# Mutations in a minibinder against PqqD

The target is coenzyme PQQ synthesis protein D (PqqD) from Bacillota.

Target sequence: MKLKNGIVTNSIDGESFAIATGEASKSFNGLIKNNPTAAYIFELLKTEQTEESIVKAMMDKYEVDEATVKADVNELLNLLKSKNLIEE

Starting binder sequence: SPLAEVFIYDPNAPEEERRRDSRRLLNALKRVIRRLRARLRRRPDRGLREFVRILDDAARGTVRDNPALLPVYLASQ

Folding the sequences together gives this model.
């Protein structure tokens, strides 16, 4: 899975926004305010990922237990899928 | 949780979803817009100006969805 083409991000002082343009804007014409952790997951999703590979990358970057990371990753992925922002 | 402080503006979502967290989203948009406008005053940038316009369109959208936020939107403009 990866983000649909056309997701553009900008960040300033740890605040990140993602907007949908091009292909992604056909199903979602709003914006998402991300925290730094969600922004990192967005960066990973610029390339093909599995839920497992995202969890592994999160655990490598952050000192957080696996159960917490799995729940958080799953919640964000479900949100992105509900907005048709994921290309599977 | 990574979704604490993640907010979505979706103009096509049901009204209840659009009004949830609208004050927090508007305040975050205002902070970023203010800082990006300061950058644009020092160094004009077409792509960044377009990004600021998109963010301000979303900020106005939150007020249309929740008119009680109009004073919040106008403050510190």
């Amino acid at each position: 899975m990866k983000l649909k083409n056309g997701i553009v991000t900008n960040s300033i002082d740890g605040e990140s926004f993602a907007i949908a343009t091009g292909e992604a804007s056909k199903s979602f014409n709003g914006l998402i305010k991300n925290n730094p952790t969600a922004a990192y997951i967005f960066e990973l999703l610029k390339t093909e990922q599995t839920e497992e590979s995202i969890v592994k990358a999160m655990m490598d970057k952050y000192e957080v237990d696996e159960a917490t990371v799995k729940a958080d990753v799953n919640e964000l992925l479900n949100l992105l899928k509900s907005k048709n922002l994921i290309e599977e | 949780s990574p979704l604490a402080e993640v907010f979505i503006y979706d103009p096509n979502a049901p009204e209840e979803e659009r009004r949830r967290d609208s004050r927090r989203l508007l305040n975050a948009l205002k902070r970023v817009i203010r800082r990006l406008r300061a950058r644009l005053r020092r160094r004009p940038d077409r792509g960044l100006r377009e990004f600021v316009r998109i963010l301000d369109d979303a900020a106005r959208g939150t007020v249309r969805d929740n008119p009680a936020l109009l004073p919040v939107y106008l403050a510190s403009q």

All structures and changes in binding described here are computational predictions, not laboratory measurements.

## Trial 1: Val32Tyr

Val32Tyr is predicted to be neutral, so the starting design remains the parent. Valine, in the binder's first helix, lies against target Glu15 and Phe17. Tyrosine also reaches target Ile12 and Ser16 and hydrogen-bonds to the backbone of Asn10 and Ser11. Binder Arg31, however, loses its salt bridge to Glu15, which may cancel these gains.

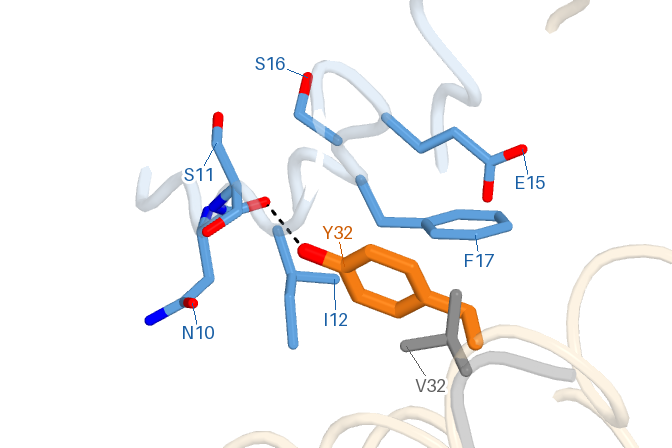
Val32Tyr, with the old side chain gray, the new one orange, and target Asn10, Ser11, Ile12, Glu15, Ser16 and Phe17 blue. Dashes in these pictures mark polar contacts in a single prediction; a bond that most other predictions lack is treated as absent in the text.

## Trial 2: Phe7Tyr

With Phe7Tyr, predicted affinity rises, and this variant becomes the parent. Both residues, on the binder's strand, pair with the backbone of target Lys33 and rest against that residue. The added hydroxyl has no evident partner, so the contacts leave the gain unexplained.

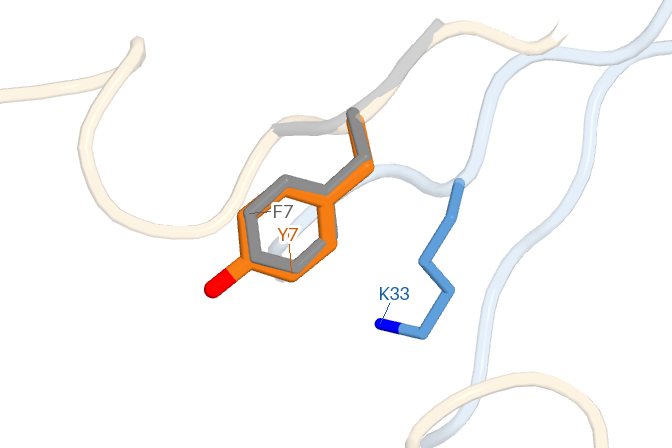
Phe7Tyr beside target Lys33.

## Trial 3: Arg39His

Arg39His weakens predicted binding and is dropped. Histidine, in the first helix, sits against target Ile12, which arginine only grazes, but binder Ala4 loses a backbone hydrogen bond to target Asn35. Removing a positive charge near target Asp13 may also be costly.

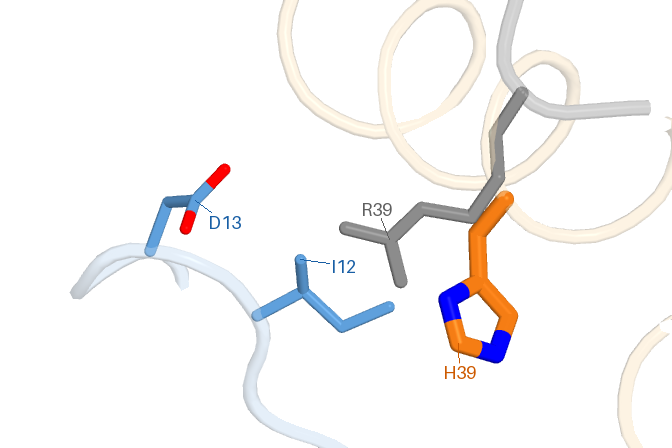
Arg39His with target Ile12 and Asp13.

## Trial 4: Val6Ile

Val6Ile comes out behind in the prediction and is not kept. On the binder's strand, valine only skims target residues Ile32 through Asn35 and Ala38, whereas isoleucine presses against Ala38. The extra bulk may fit poorly beside this target helix.

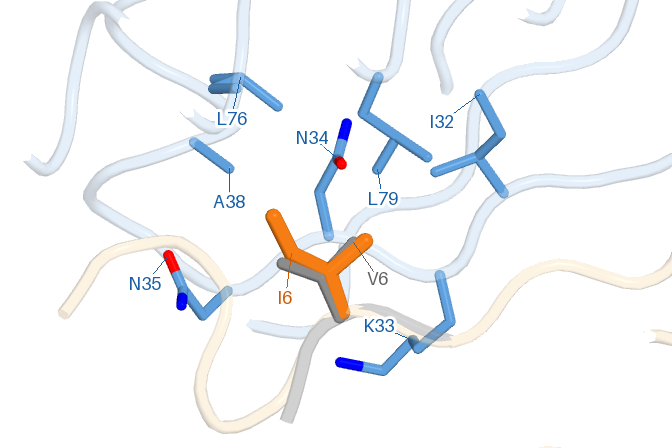
Val6Ile among target Ile32 through Asn35, Ala38, Leu76 and Leu79.

## Trial 5: Leu36Ile

The modelled interface improves with Leu36Ile, which is carried forward. Either side chain meets target Ile12 from the first helix, and binder Arg39 now joins that contact. Branching closer to the backbone plausibly gives a snugger fit around this hydrophobic residue.

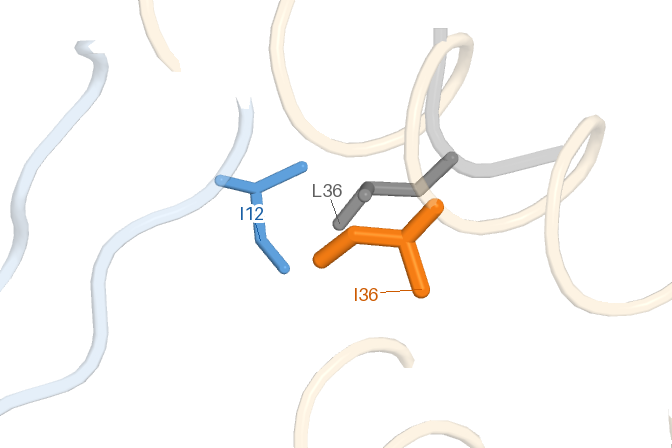
Leu36Ile next to target Ile12.

## Trial 6: Pro2His

Pro2His is predicted to be deleterious, and the parent stands. Proline, in the binder's N-terminal loop, contacts target Asp72 and makes a backbone hydrogen bond to Asn35. Histidine merely brushes Asp72 and Glu75, while binder Leu3 leaves target Glu75 and Leu76 for other partners. Proline's rigidity may help position this loop.

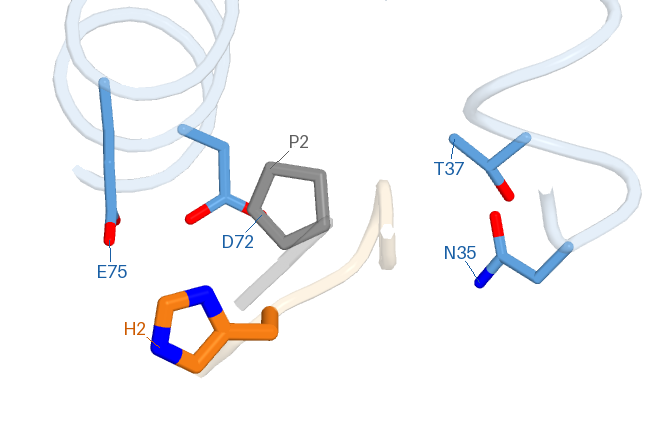
Pro2His with target Asn35, Thr37, Asp72 and Glu75.

## Trial 7: Arg31Met

Predicted affinity falls with Arg31Met, so arginine stays. This first-helix residue forms a salt bridge with target Glu15, while methionine finds no lasting contact. The bridge appears to be worth more than relief from the like charge of nearby target Lys33.

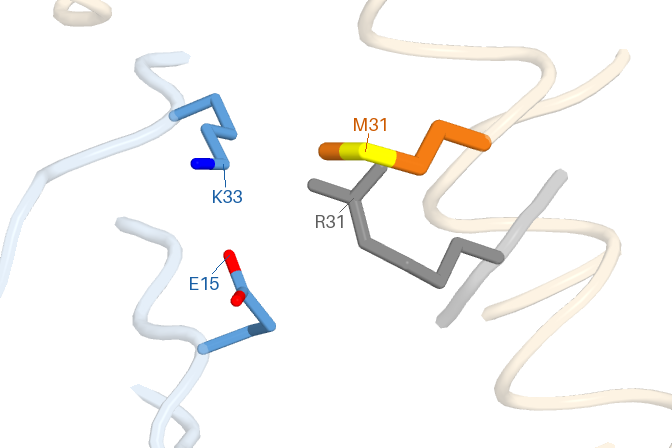
Arg31Met near target Glu15 and Lys33.

## Trial 8: Lys30Leu

Lys30Leu is predicted to be beneficial and joins the parent. Neither residue touches the target consistently, so the contacts offer no explanation. Leucine might stabilize the first helix or its packing within the binder.

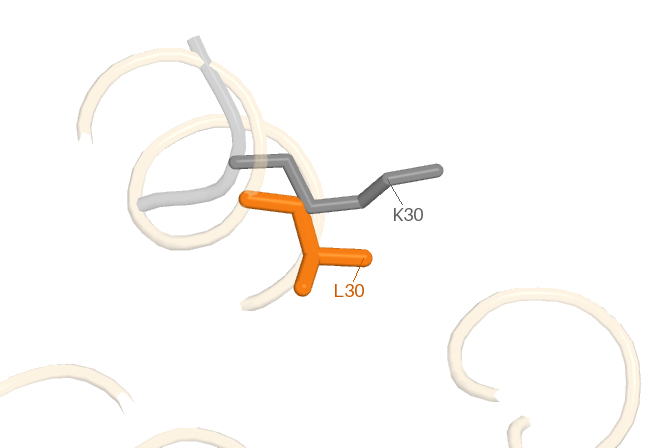
Lys30Leu, with no target residue close enough to draw.

## Trial 9: Ile54Phe

The modelled interface deteriorates sharply with Ile54Phe, which is discarded. From the second helix, isoleucine contacts target Ile19, and phenylalanine extends to Gly30 and Leu31 as well. Meanwhile, binder Pro2 loses its hold on target Asn35 and Asp72. The ring may be too large, altering how the binder sits.

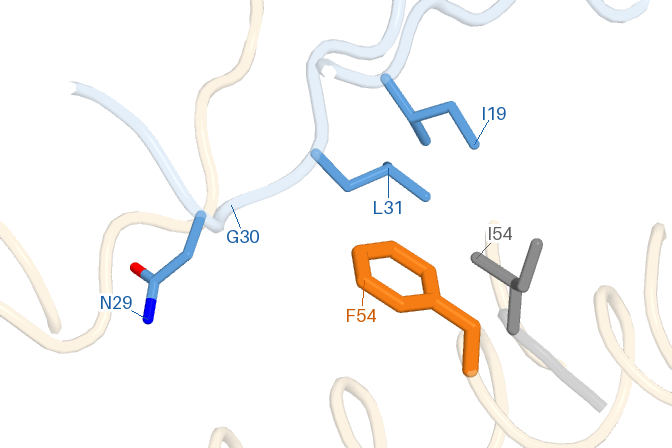
Ile54Phe with target Ile19, Asn29, Gly30 and Leu31.

## Trial 10: Leu29Tyr

Leu29Tyr leaves predicted binding about the same and is not adopted. Leucine, in the first helix, nestles against target Phe17 and Leu31; the more polar tyrosine only grazes Phe17. The binder's N-terminal loop also exchanges contacts, which might offset the lost packing.

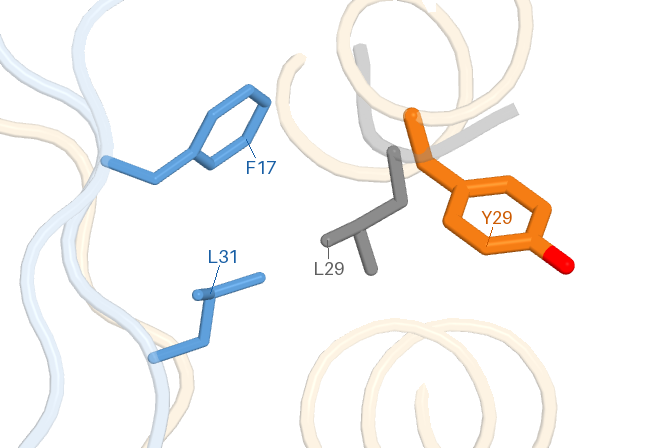
Leu29Tyr beside target Phe17 and Leu31.

## Trial 11: Leu3Tyr

Predicted binding is weaker with Leu3Tyr, and leucine is retained. This loop residue trades packing against target Glu75 and Leu76 for contact with Thr68 and a backbone hydrogen bond to Asn35. Binder Pro2 moves too, and Tyr9 stops resting on target Leu31, suggesting that the ring displaces the N-terminal segment.

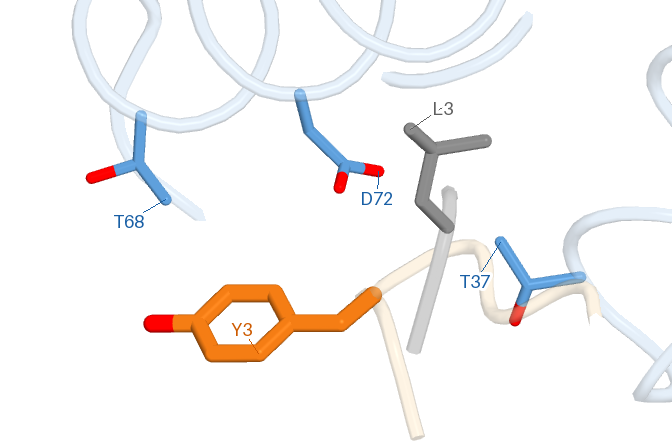
Leu3Tyr with target Thr37, Thr68 and Asp72, the old binder laid onto the new pose.

## Trial 12: Ile8Ser

Ile8Ser raises predicted affinity greatly, giving a new parent. Isoleucine, on the binder's strand, contacts target Phe28, Ile32, Leu79 and Lys83. Serine keeps only Phe28, but the pose shifts and the strand pairing slides by two residues.

Binder Glu5 replaces Tyr7 opposite target Lys33, and binder Leu3, Tyr7 and Tyr9 pair with the backbones of target Asn35, Leu31 and Asn29, respectively. Binder Val6 now covers target Phe28 and Leu79. The gain probably comes from this longer pairing, which isoleucine may have hindered by holding the hydrophobic patch itself.

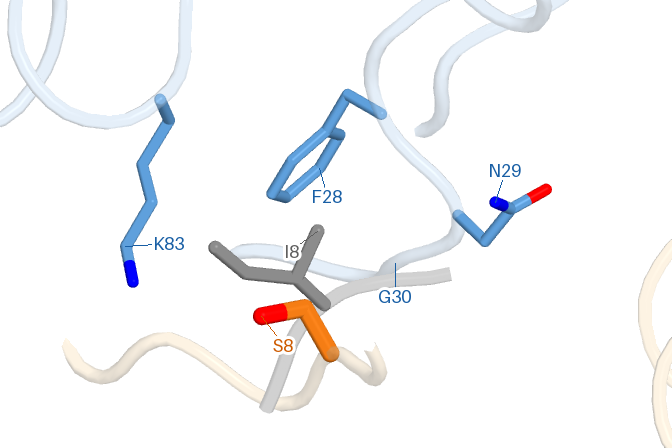
Ile8Ser with target Phe28, Asn29, Gly30 and Lys83, the old binder laid onto the new pose.

## Trial 13: Pro2Asn

Pro2Asn comes out level in the prediction, so proline remains. The loop keeps its hydrogen bond to target Asn35, made through the binder's backbone, which may explain why the side chain matters little in this pose.

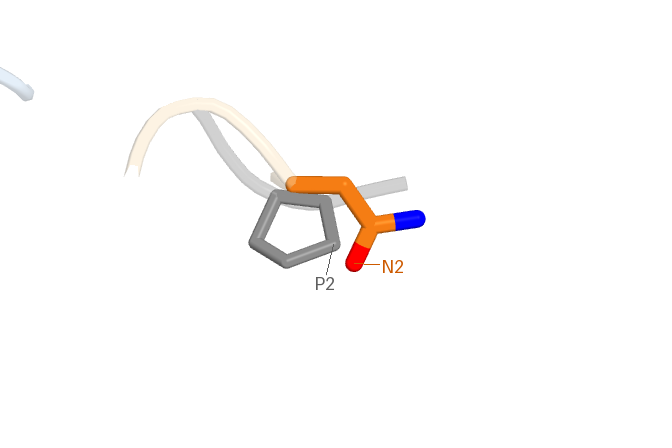
Pro2Asn, with no target residue near enough to show.

## Trial 14: Glu5His

Predicted affinity holds steady with Glu5His, and the parent is unchanged. Histidine preserves strand pairing with target Lys33 but gives up glutamate's packing against it, while binder Val6 gains contact with target Ile32.

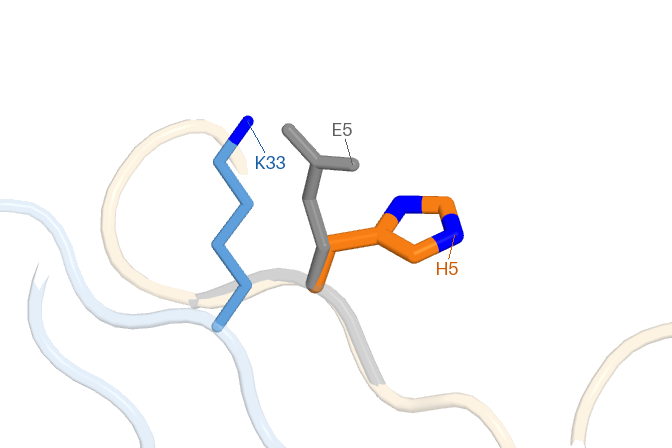
Glu5His opposite target Lys33.

## Trial 15: Glu5Ala

Glu5Ala is also predicted to be neutral and is set aside. Alanine likewise keeps only the backbone pairing with target Lys33, and binder Gly47 loses a hydrogen bond to target Asn10. Together, the two substitutions suggest that position 5 contributes mainly its backbone.

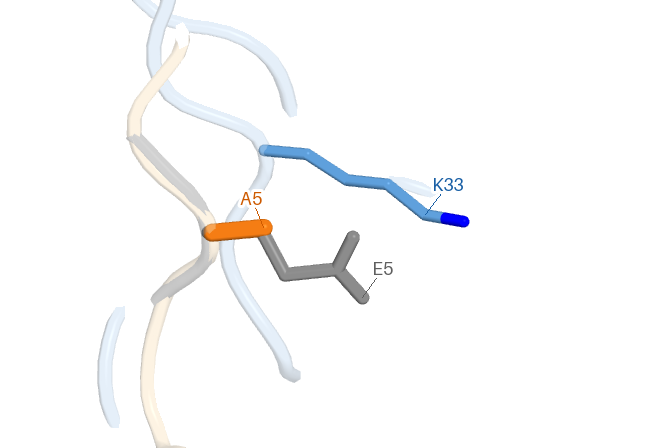
Glu5Ala beside target Lys33.

## Trial 16: Arg35Trp

Arg35Trp makes little difference to predicted binding and is not kept. Arginine, in the first helix, forms salt bridges with target Asp13 and Glu15 and hydrogen-bonds to the backbone of Ile12. Tryptophan lies across these residues and Phe17, hydrogen-bonding to Asp13. Broader packing seems to compensate for the lost charge.

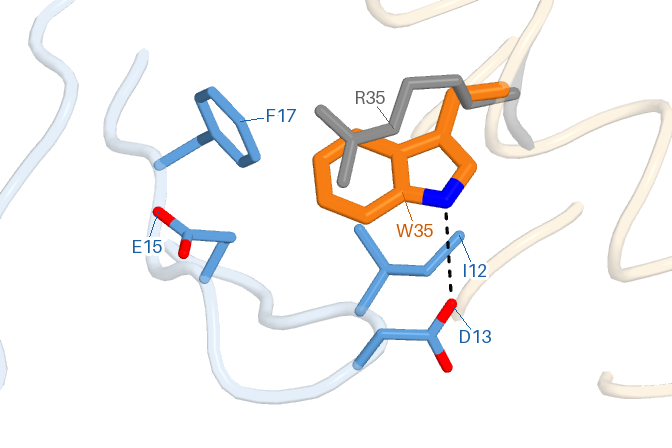
Arg35Trp with target Ile12, Asp13, Glu15 and Phe17.

## Trial 17: Val6Ile

On the present parent, Val6Ile is predicted to be neutral, and valine stays. Isoleucine adds target Ile32 and Lys83 to valine's contacts with Phe28 and Leu79. The contrast with trial 4 probably reflects the shifted strand, which places position 6 on a patch that previously accommodated binder Ile8.

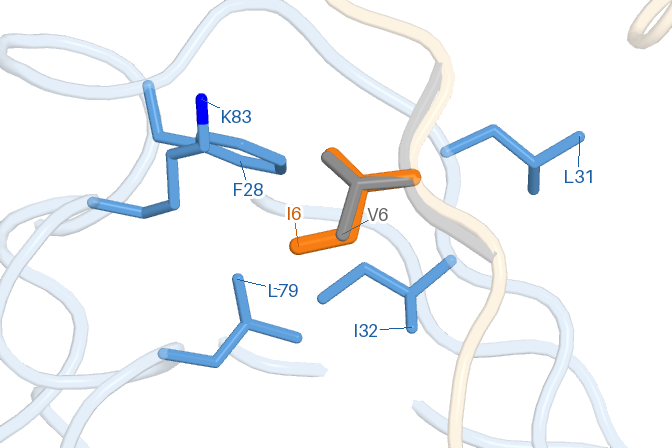
Val6Ile among target Phe28, Leu31, Ile32, Leu79 and Lys83.

## Phe7Tyr/Ile8Ser/Lys30Leu/Leu36Ile

The best design is that of trial 12, carrying Phe7Tyr/Ile8Ser/Lys30Leu/Leu36Ile. It comes out far ahead of the start in the prediction, and its interface is modelled with confidence.

Final sequence: SPLAEVYSYDPNAPEEERRRDSRRLLNALLRVIRRIRARLRRRPDRGLREFVRILDDAARGTVRDNPALLPVYLASQ

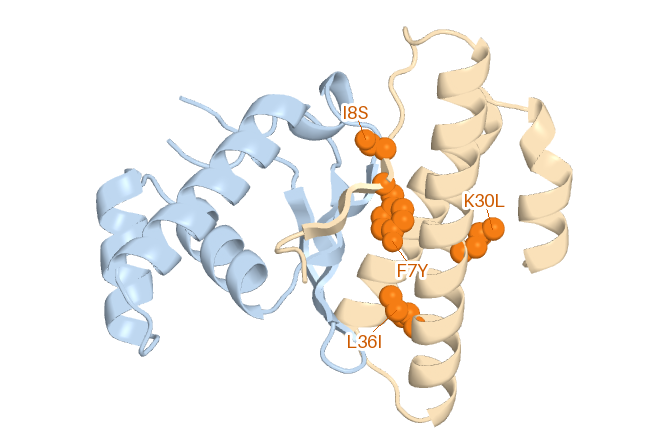
The whole final complex, with the target pale blue, the binder pale orange, and side chains that differ from the start as orange spheres.

Against PqqD, the predictions favor an extended binder segment whose positions 3, 5, 7 and 9 pair with the target backbone from Asn35 to Asn29. They prefer tyrosine to phenylalanine at 7 and a small serine at 8, leaving valine or isoleucine at 6 to cover target Phe28 and Leu79. In this pose, positions 2 and 5 tolerate the substitutions tried.

On the binder's helices, they favor isoleucine at 36 against target Ile12, and leucine at 30, away from the interface. Hydrophobic residues at 25, 29, 32, 51, 54 and 55 cover target Phe17, Ile19 and Leu31, while either arginine or tryptophan at 35 suits target Asp13 and Glu15.

The substitutions to avoid, all tested before the strand shifted, are phenylalanine at 54 above all, histidine at 2, tyrosine at 3, and methionine or histidine in place of the arginines at 31 and 39, respectively. Overall, the predictions reward a well-aligned strand more than extra contacts from larger side chains.